# A nanobody against 7,8-dihydroneopterin aldolase

The starting design was a nanobody (VHH) modelled against a helix and neighbouring loops of 7,8-dihydroneopterin aldolase, a folate biosynthesis enzyme, from Actinomycetota. All structures and outcomes described here came from computation, and none was measured.

Target sequence: MSGVADRIALTGLRARGFHGVFPEERRDGQDFVTDVVVHLDVAPAAATDDLSLTVNYAEVAGAVLEVVTGEPVDLIETVAERIARSVLDSQPVAAAVDVTVHKPGAPIEADFADVAVTVSRSRP

Starting nanobody: QVQLVESGGGLVQPRGSLRLSCAASGFTDDILVVSWYRQAPGKEREMVSTINFIIDRTNYSDSVKGRFTISRDNAKNTVYLHMNSLKPEDTAVYYCNAQTLGGAPWGQGTQVTVSS

Predicted complex (target, then binder):
């Protein structure tokens, strides 16, 4: 557990991407849904009502979109990892981040509703 | 709703240049990212370049890096792909795509042919 108790969540960001190992995924693309939870101490921002002391959700959304709409990779683990790294690099107040990438259209012969991966990362 | 129209494709000699345009209309304030993709006959659609309006960042696939430049003109609601040093393997239909608050529409595509 990080040394901070507060969190800010961006939930359900849907974007089209071409990530996957199968030819139809690379050919047709699919929707990916991303949840990002940023762990931080919100007290400094709340005490002063100062936007510069908290997470910029628009920049977090931009980081997610950059990875999901970017050059395709094989694994959603890679997508989640890159998003987590980008958020930590761009949001200095973030102590840690949890990134969940959902692949509801995955071409799996099963009765799953969804396939998802969660990556948790903190500053070194 | 956002509509996208590509233009600027054509026939060009190797090492030549073209500028593609992706003109946006409708709810253009909803646009977050614009991307260029291309698809050659019998091949998968591949990402060429992106411009992220939120963080003001551009990206390029390795195959076009150093030769292509993506840019935007907000006054005209248009994104450009400046293609230099064109090669026969750049021959494809080029599509623009916009990630928006309400969906991710595609343009109709514009043919680029680089003679061999």
């Amino acid at each position: 557990m990080s040394g901070v108790a507060d969190r800010i969540a961006l939930t359900g960001l849907r974007a089209r991407g071409f990530h996957g190992v199968f030819p139809e995924e690379r050919r047709d693309g699919q929707d990916f849904v991303t949840d990002v939870v940023v762990h931080l101490d919100v007290a400094p921002a709340a005490a002063t009502d100062d936007l510069s002391l908290t997470v910029n959700y628009a920049e977090v959304a931009g980081a997610v979109l950059e990875v999901v709409t970017g050059e395709p990779v094989d694994l959603i683990e890679t997508v989640a990892e890159r998003i987590a790294r980008s958020v930590l690099d761009s949001q200095p107040v973030a102590a840690a981040v949890d990134v969940t990438v959902h692949k509801p259209g995955a071409p799996i012969e099963a009765d799953f509703a969804d396939v998802a991966v969660t990556v948790s990362r903190s500053r070194p | 709703q956002v509509q996208l129209v590509e233009s600027g494709g054509g026939l060009v000699q190797p090492r030549g240049s073209l500028r593609l345009s992706c003109a946006a209309s409708g709810f253009t304030d909803d646009i977050l990212v614009v991307s260029w993709y291309r698809q050659a006959p019998g091949k998968e659609r591949e990402m060429v370049s992106t411009i992220n309006f939120i963080i003001d960042r551009t990206n390029y696939s390795d195959s076009v890096k150093g030769r292509f430049t993506i840019s935007r003109d907000n006054a005209k609601n248009t994104v450009y792909l400046h293609m230099n040093s064109l090669k026969p393997e750049d021959t494809a239909v080029y599509y623009c795509n916009a990630q928006t608050l309400g969906g991710a529409p595609w343009g109709q595509g514009t043919q680029v042919t680089v003679s061999s």

Residues are numbered sequentially along each chain, not by an antibody scheme. The nanobody's CDR2 lay along the target helix, with Ile54 and Ile55 over the target's Gly62, Asn52 hydrogen-bonded to that glycine's backbone, and Arg57 and Asn59 engaging the target's Glu66. From CDR1, Leu32 and Val33 rested on the target's Leu65, while Gln99 of CDR3 met its Ala15 and Thr69.

In the framework, Tyr37 and Trp106 touched the target's Phe18, and Met47 touched its Glu71, which also lay near the nanobody's like-charged Asp62. Each variant was made from and compared with the best design so far, called the reference.

## The CDR loops along the target helix

The first variant changed leucine 32 to phenylalanine and isoleucine 54 to valine. The leucine had touched the target's Leu65, and the isoleucine its Ala58 and Gly62. The pair was predicted to bind far worse, and no reliable complex emerged. An aromatic ring may have been too bulky at position 32, but the two effects were not separated.

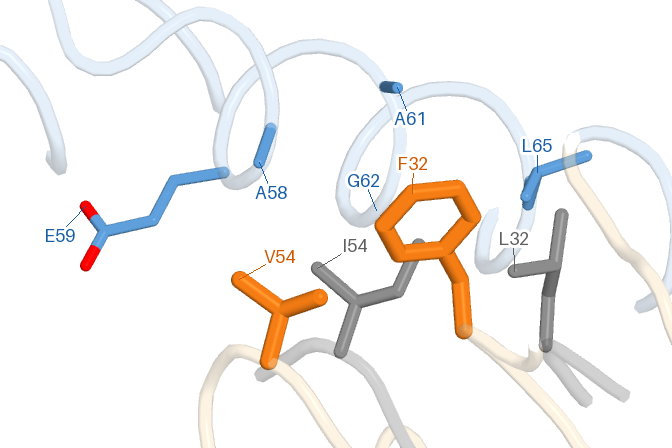
Leucine 32 to phenylalanine and isoleucine 54 to valine near the target's Ala58, Gly62 and Leu65, with old side chains gray, new ones orange and target residues blue. In every panel, a dashed line is a polar contact in that particular model; the discussion ignores those that don't recur across predictions.

In CDR3, alanine 104, which only grazed the target's Arg16, was changed to serine. This was predicted to diminish binding, and the nanobody could not be placed with confidence. So marginal a contact did not explain the loss.

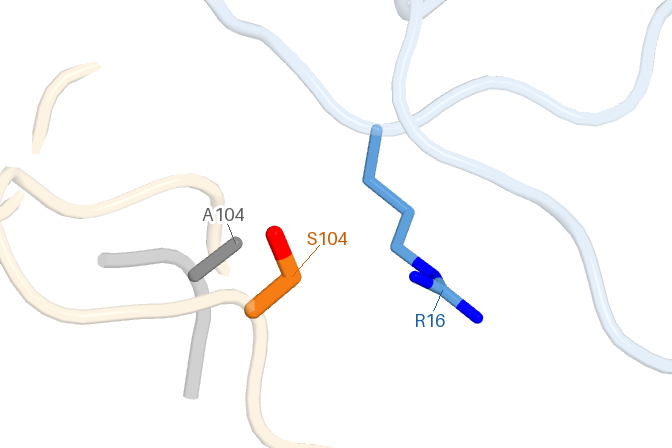
Alanine 104 to serine beside the target's Arg16.

Another CDR3 substitution, leucine 101 to glycine, removed a side chain that had no lasting contact with the target. The variant was predicted to bind better and became the reference. Gly101 made no steady contact either, and the nanobody's Ile55 and Arg57 stopped packing against the target's Glu66, although the arginine kept its salt bridge. The contacts did not account for the gain; perhaps glycine let the loop adopt a more comfortable shape.

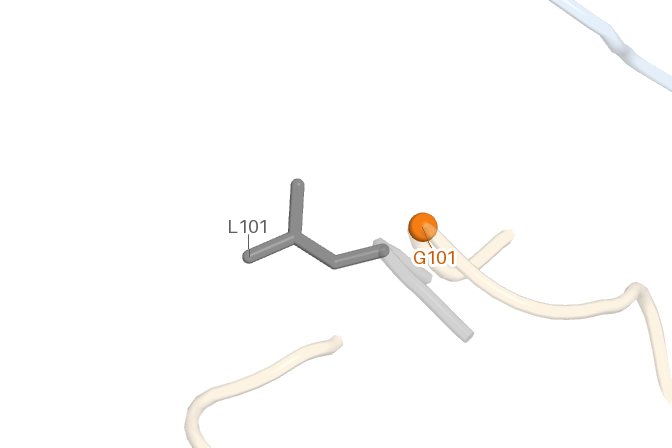
Leucine 101 to glycine, with no target residue near enough to be drawn.

Isoleucine 55 of CDR2, now lying against the target's Glu59 and Gly62, was shortened to valine. The result was predicted to bind worse. Valine reached the same residues, but with one carbon fewer it probably covered them less fully.

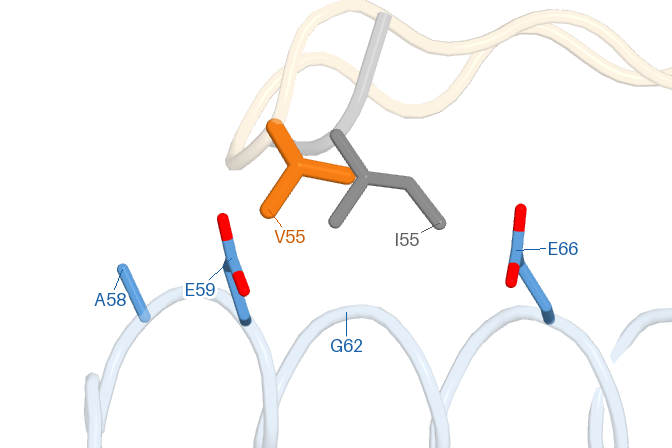
Isoleucine 55 to valine near the target's Glu59, Gly62 and Glu66.

The next variant combined leucine 32 to isoleucine, against the target's Leu65, with threonine 50 to isoleucine, at a CDR2 position that had only brushed its Thr69. Together they were predicted to diminish binding. Ile32 kept the old contact, Ile50 reached the target's Glu66, and new hydrogen bonds formed elsewhere. However, the nanobody's Ile54 and Ile55 both left the target's Gly62, and its Gln99 left the target's Ala15, suggesting a shift to a poorer fit.

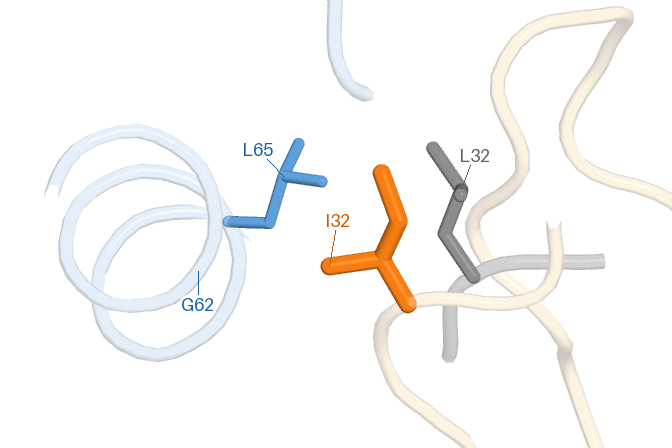
Leucine 32 to isoleucine beside the target's Gly62 and Leu65.

## CDR2 and the surface around the target's Gly62 and Glu66

The nanobody's isoleucine 54, which covered the target's Ala58 and Gly62, was changed to tyrosine. This variant was predicted to bind far worse and yielded no dependable binding arrangement. Alanine and glycine let a partner come very close to a helix, so there was probably little room for a large ring.

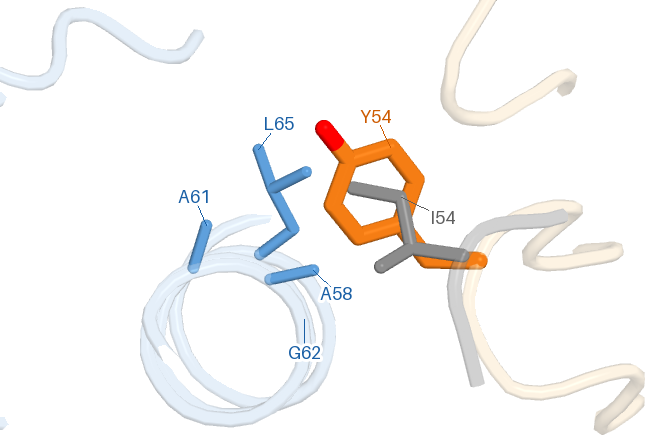
Isoleucine 54 to tyrosine near the target's Ala58, Ala61, Gly62 and Leu65.

Its neighbour isoleucine 55, in contact with the target's Glu59 and Gly62, was changed to asparagine. The substitution was predicted to diminish binding sharply, leaving the nanobody's position uncertain. Asparagine is similar in size but polar, and its amide may have lacked hydrogen-bond partners there.

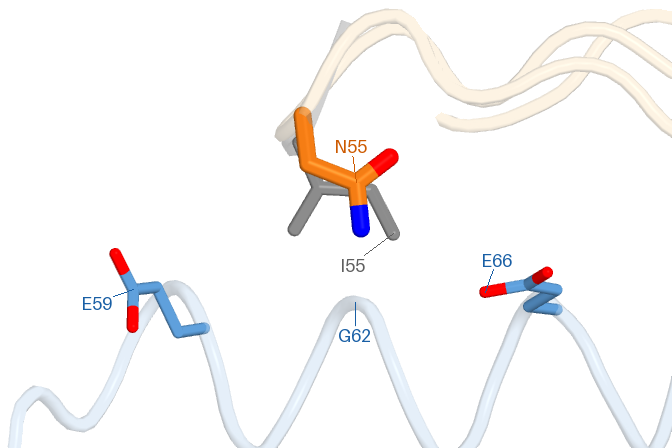
Isoleucine 55 to asparagine near the target's Glu59, Gly62 and Glu66.

Arginine 57 to serine was then paired with glycine 101 to leucine. The arginine had formed a salt bridge with the target's Glu66, while the glycine had no regular partner. The combination was predicted to bind worse. Ser57 offered a hydrogen bond in place of the salt bridge, Leu101 made no steady contact, and the nanobody's Asp62 came near the target's Glu71. Losing the positive charge plausibly mattered, but undoing the earlier gain at position 101 could also have explained the result.

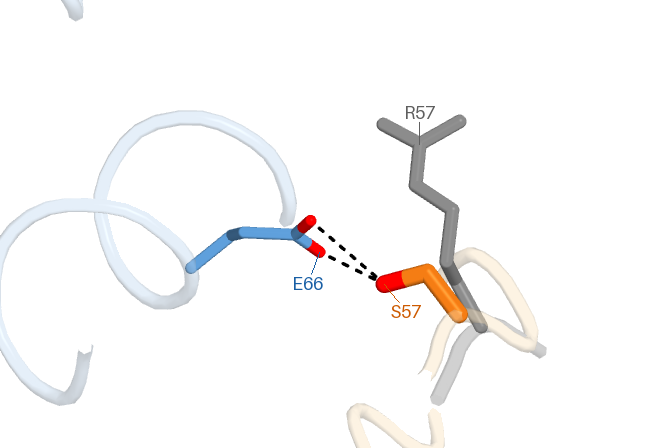
Arginine 57 to serine beside the target's Glu66.

Changing isoleucine 55 to leucine moved a branch in the side chain that lay on the target's Glu59 and Gly62. This was predicted to boost binding, and the variant became the reference, carrying Gly101 with it. Leu55 kept both contacts and also reached the target's Glu66. Branching farther from the backbone apparently spread the same nonpolar bulk more effectively over the helix.

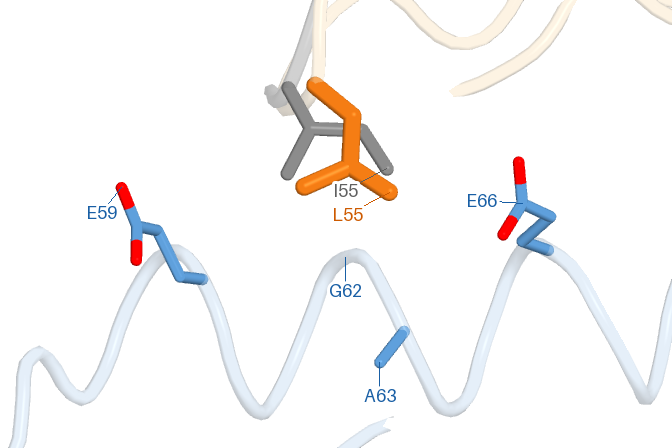
Isoleucine 55 to leucine among the target's Glu59, Gly62, Ala63 and Glu66.

The nanobody's asparagine 59, hydrogen-bonded to the target's Glu66, was changed to methionine. The variant was predicted to bind worse. Methionine leaned against the glutamate but could not donate a hydrogen bond, which likely left the carboxylate less well satisfied.

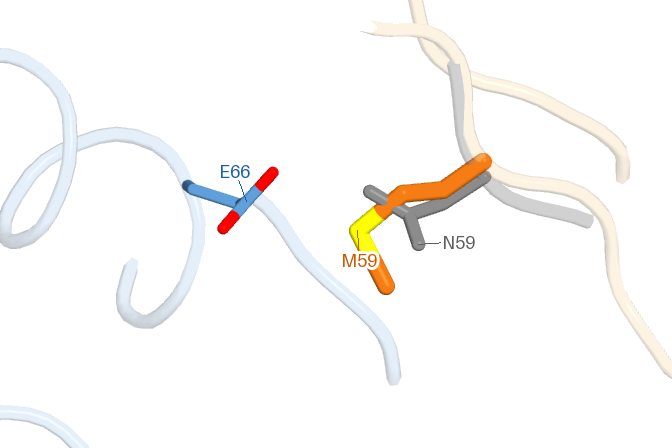
Asparagine 59 to methionine beside the target's Glu66.

Leucine 32 to tyrosine and arginine 57 to proline together altered the contact with the target's Leu65 and the salt bridge to its Glu66. They were predicted to diminish binding greatly, and no trustworthy complex was obtained. Proline removes the charge and constrains the backbone, while tyrosine may have crowded position 32. Either could have been responsible.

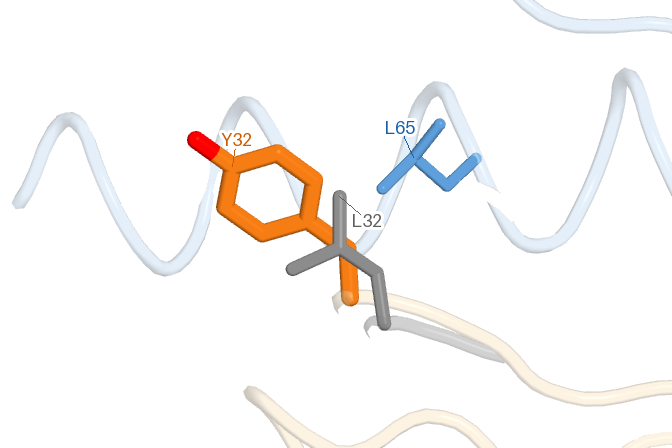
Leucine 32 to tyrosine beside the target's Leu65.

Leucine 55, which spanned the target's Glu59, Gly62 and Glu66, was next changed to threonine. This nanobody was predicted to bind far worse. Thr55 only skimmed the target's Gly62, probably being too short and polar to replace leucine. Gains elsewhere, including a hydrogen bond from framework Tyr37 to the backbone of the target's Thr69, did not compensate.

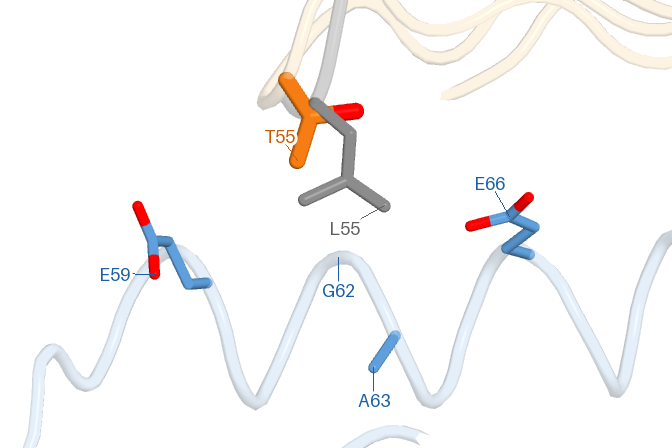
Leucine 55 to threonine near the target's Glu59, Gly62, Ala63 and Glu66.

The same leucine 55, lying between the target's Glu59 and Glu66, was changed to lysine. The substitution was predicted to diminish binding severely, and no convincing placement was found. Despite the nearby acids, this spot seemed to favor nonpolar contact, which the methylene groups of glutamate can provide.

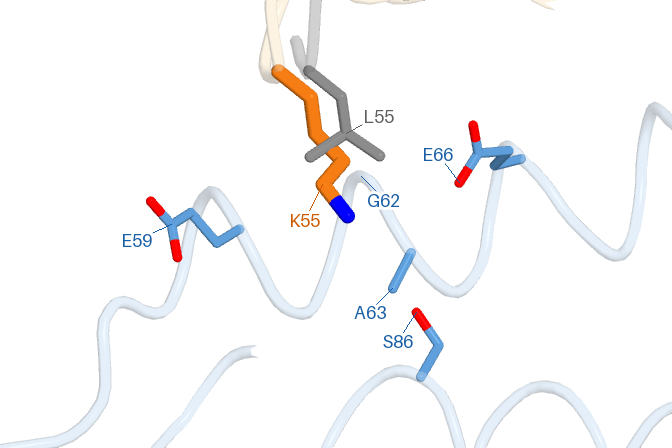
Leucine 55 to lysine among the target's Glu59, Glu66 and Ser86.

Leucine 55 to proline again replaced the side chain covering the target's Glu59, Gly62 and Glu66. The variant was predicted to bind far worse, with no well-defined complex. Proline has little reach and may also have distorted the CDR2 turn.

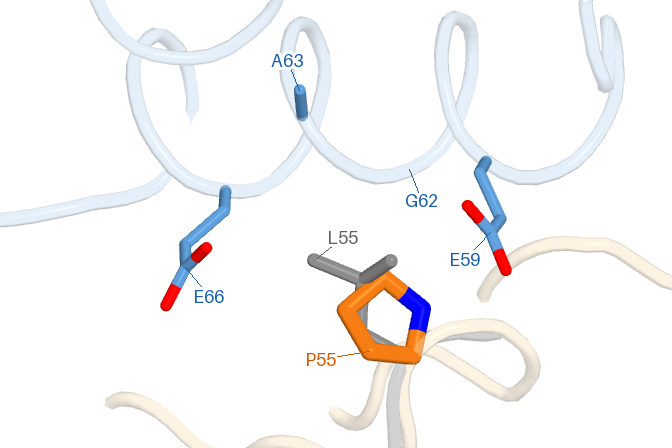
Leucine 55 to proline near the target's Glu59, Gly62, Ala63 and Glu66.

Asparagine 59 of the nanobody, a hydrogen-bond partner of the target's Glu66, was changed to leucine. This was predicted to diminish binding. Leu59 touched the glutamate without bonding to it, although framework Tyr37 gained a hydrogen bond to the backbone of the target's Thr69. As with methionine, nonpolar contact appeared to be a poor exchange for the amide.

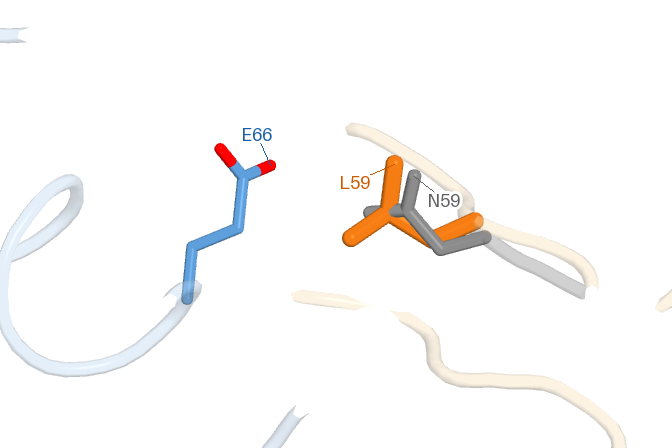
Asparagine 59 to leucine beside the target's Glu66.

## Along the helix to the target's Thr69

Serine 35 to asparagine, in CDR1, was combined with isoleucine 54 to valine. The serine had scarcely reached the target's Thr69, and the isoleucine rested on its Gly62. The variant was predicted to bind better and became the reference.

Asn35 lay against the target's Thr69 and hydrogen-bonded to it, while Val54 met the target's Ala58 and Glu59. The nanobody's Val33 gained contact with the target's Glu66, its Glu44 touched the target's Arg27, and its Tyr37 bonded to the backbone of the target's Thr69. Meanwhile, Leu55 left the target's Gly62 and Glu66, and Gln99 left the target's Ala15. A longer polar residue at one end and a smaller nonpolar one at the other may have reseated the nanobody, but neither substitution was tested alone.

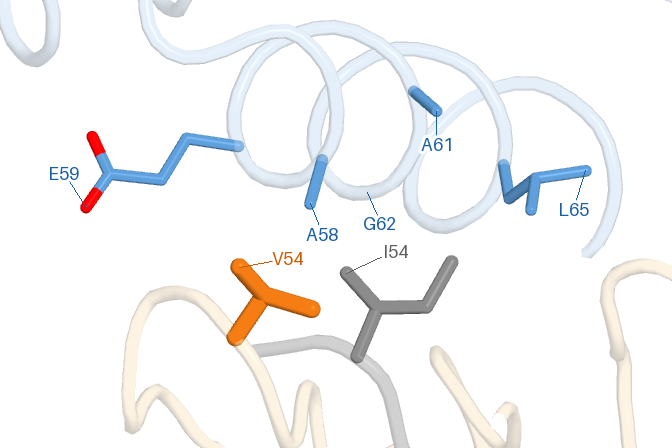
Isoleucine 54 to valine near the target's Ala58, Glu59 and Gly62.

Asparagine 52 to glutamine came together with glutamine 99 to tryptophan. The asparagine had hydrogen-bonded to the target's Gly62 backbone and Glu66, and the glutamine had touched its Leu65 and Thr69. The pair was predicted to bind far worse, and the complex could not be modelled reliably. Both substitutions added bulk to close contacts, so either may have disrupted the fit.

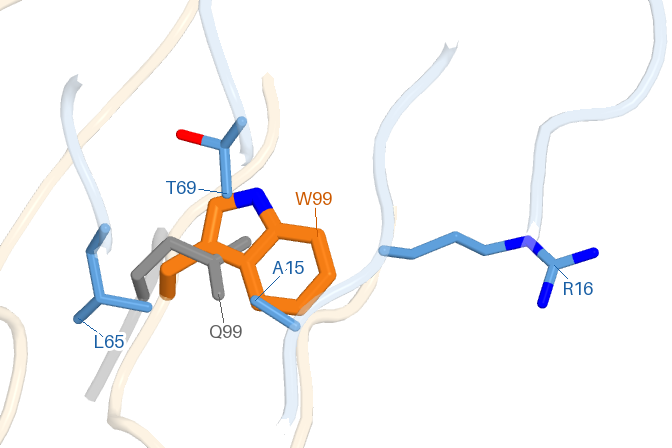
Glutamine 99 to tryptophan near the target's Ala15, Arg16, Leu65 and Thr69.

## The whole interface

The best design carried serine 35 to asparagine, isoleucine 54 to valine, isoleucine 55 to leucine and leucine 101 to glycine. It was predicted to bind far better than the starting nanobody, and its interface was modelled with confidence.

Final nanobody: QVQLVESGGGLVQPRGSLRLSCAASGFTDDILVVNWYRQAPGKEREMVSTINFVLDRTNYSDSVKGRFTISRDNAKNTVYLHMNSLKPEDTAVYYCNAQTGGGAPWGQGTQVTVSS

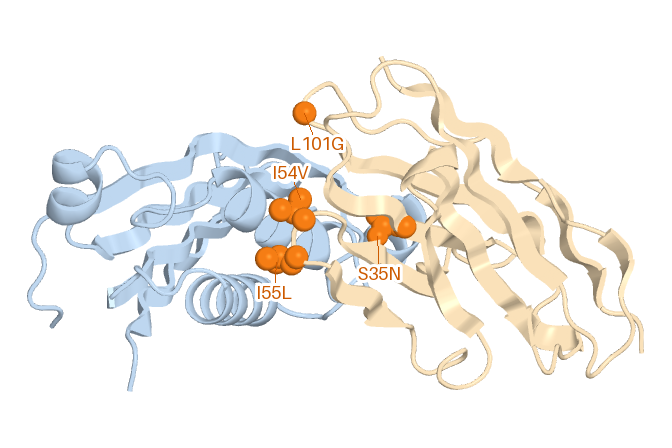
The whole final complex, with the target pale blue, the nanobody pale orange and the side chains that differ from the start as orange spheres.

The predictions favored medium-sized aliphatic side chains against the target helix: Leu32 and Val33 on the target's Leu65, Val54 on its Ala58 and Glu59, and Leu55 on its Glu59 and Ala63. They also favored polar partners for the target's Glu66, supplied by the hydrogen bonds of Asn52 and Asn59 and the salt bridge of Arg57, which also bonded to the target's Ser86. The nanobody's Asn35, Tyr37 and Gln99 held the target's Thr69, framework residues covered the target's Phe18, Gly70 and Glu71, and glycine was preferred to leucine at CDR3 position 101.

In the nanobody, the predictions argued against shorter, polar, charged or proline residues at position 55, tyrosine at 54, nonpolar replacements at 59 and serine at 104. Aromatic rings at 32, loss of the arginine at 57 and larger residues at 50, 52 and 99 also appeared only in variants predicted to bind worse, though always alongside another substitution.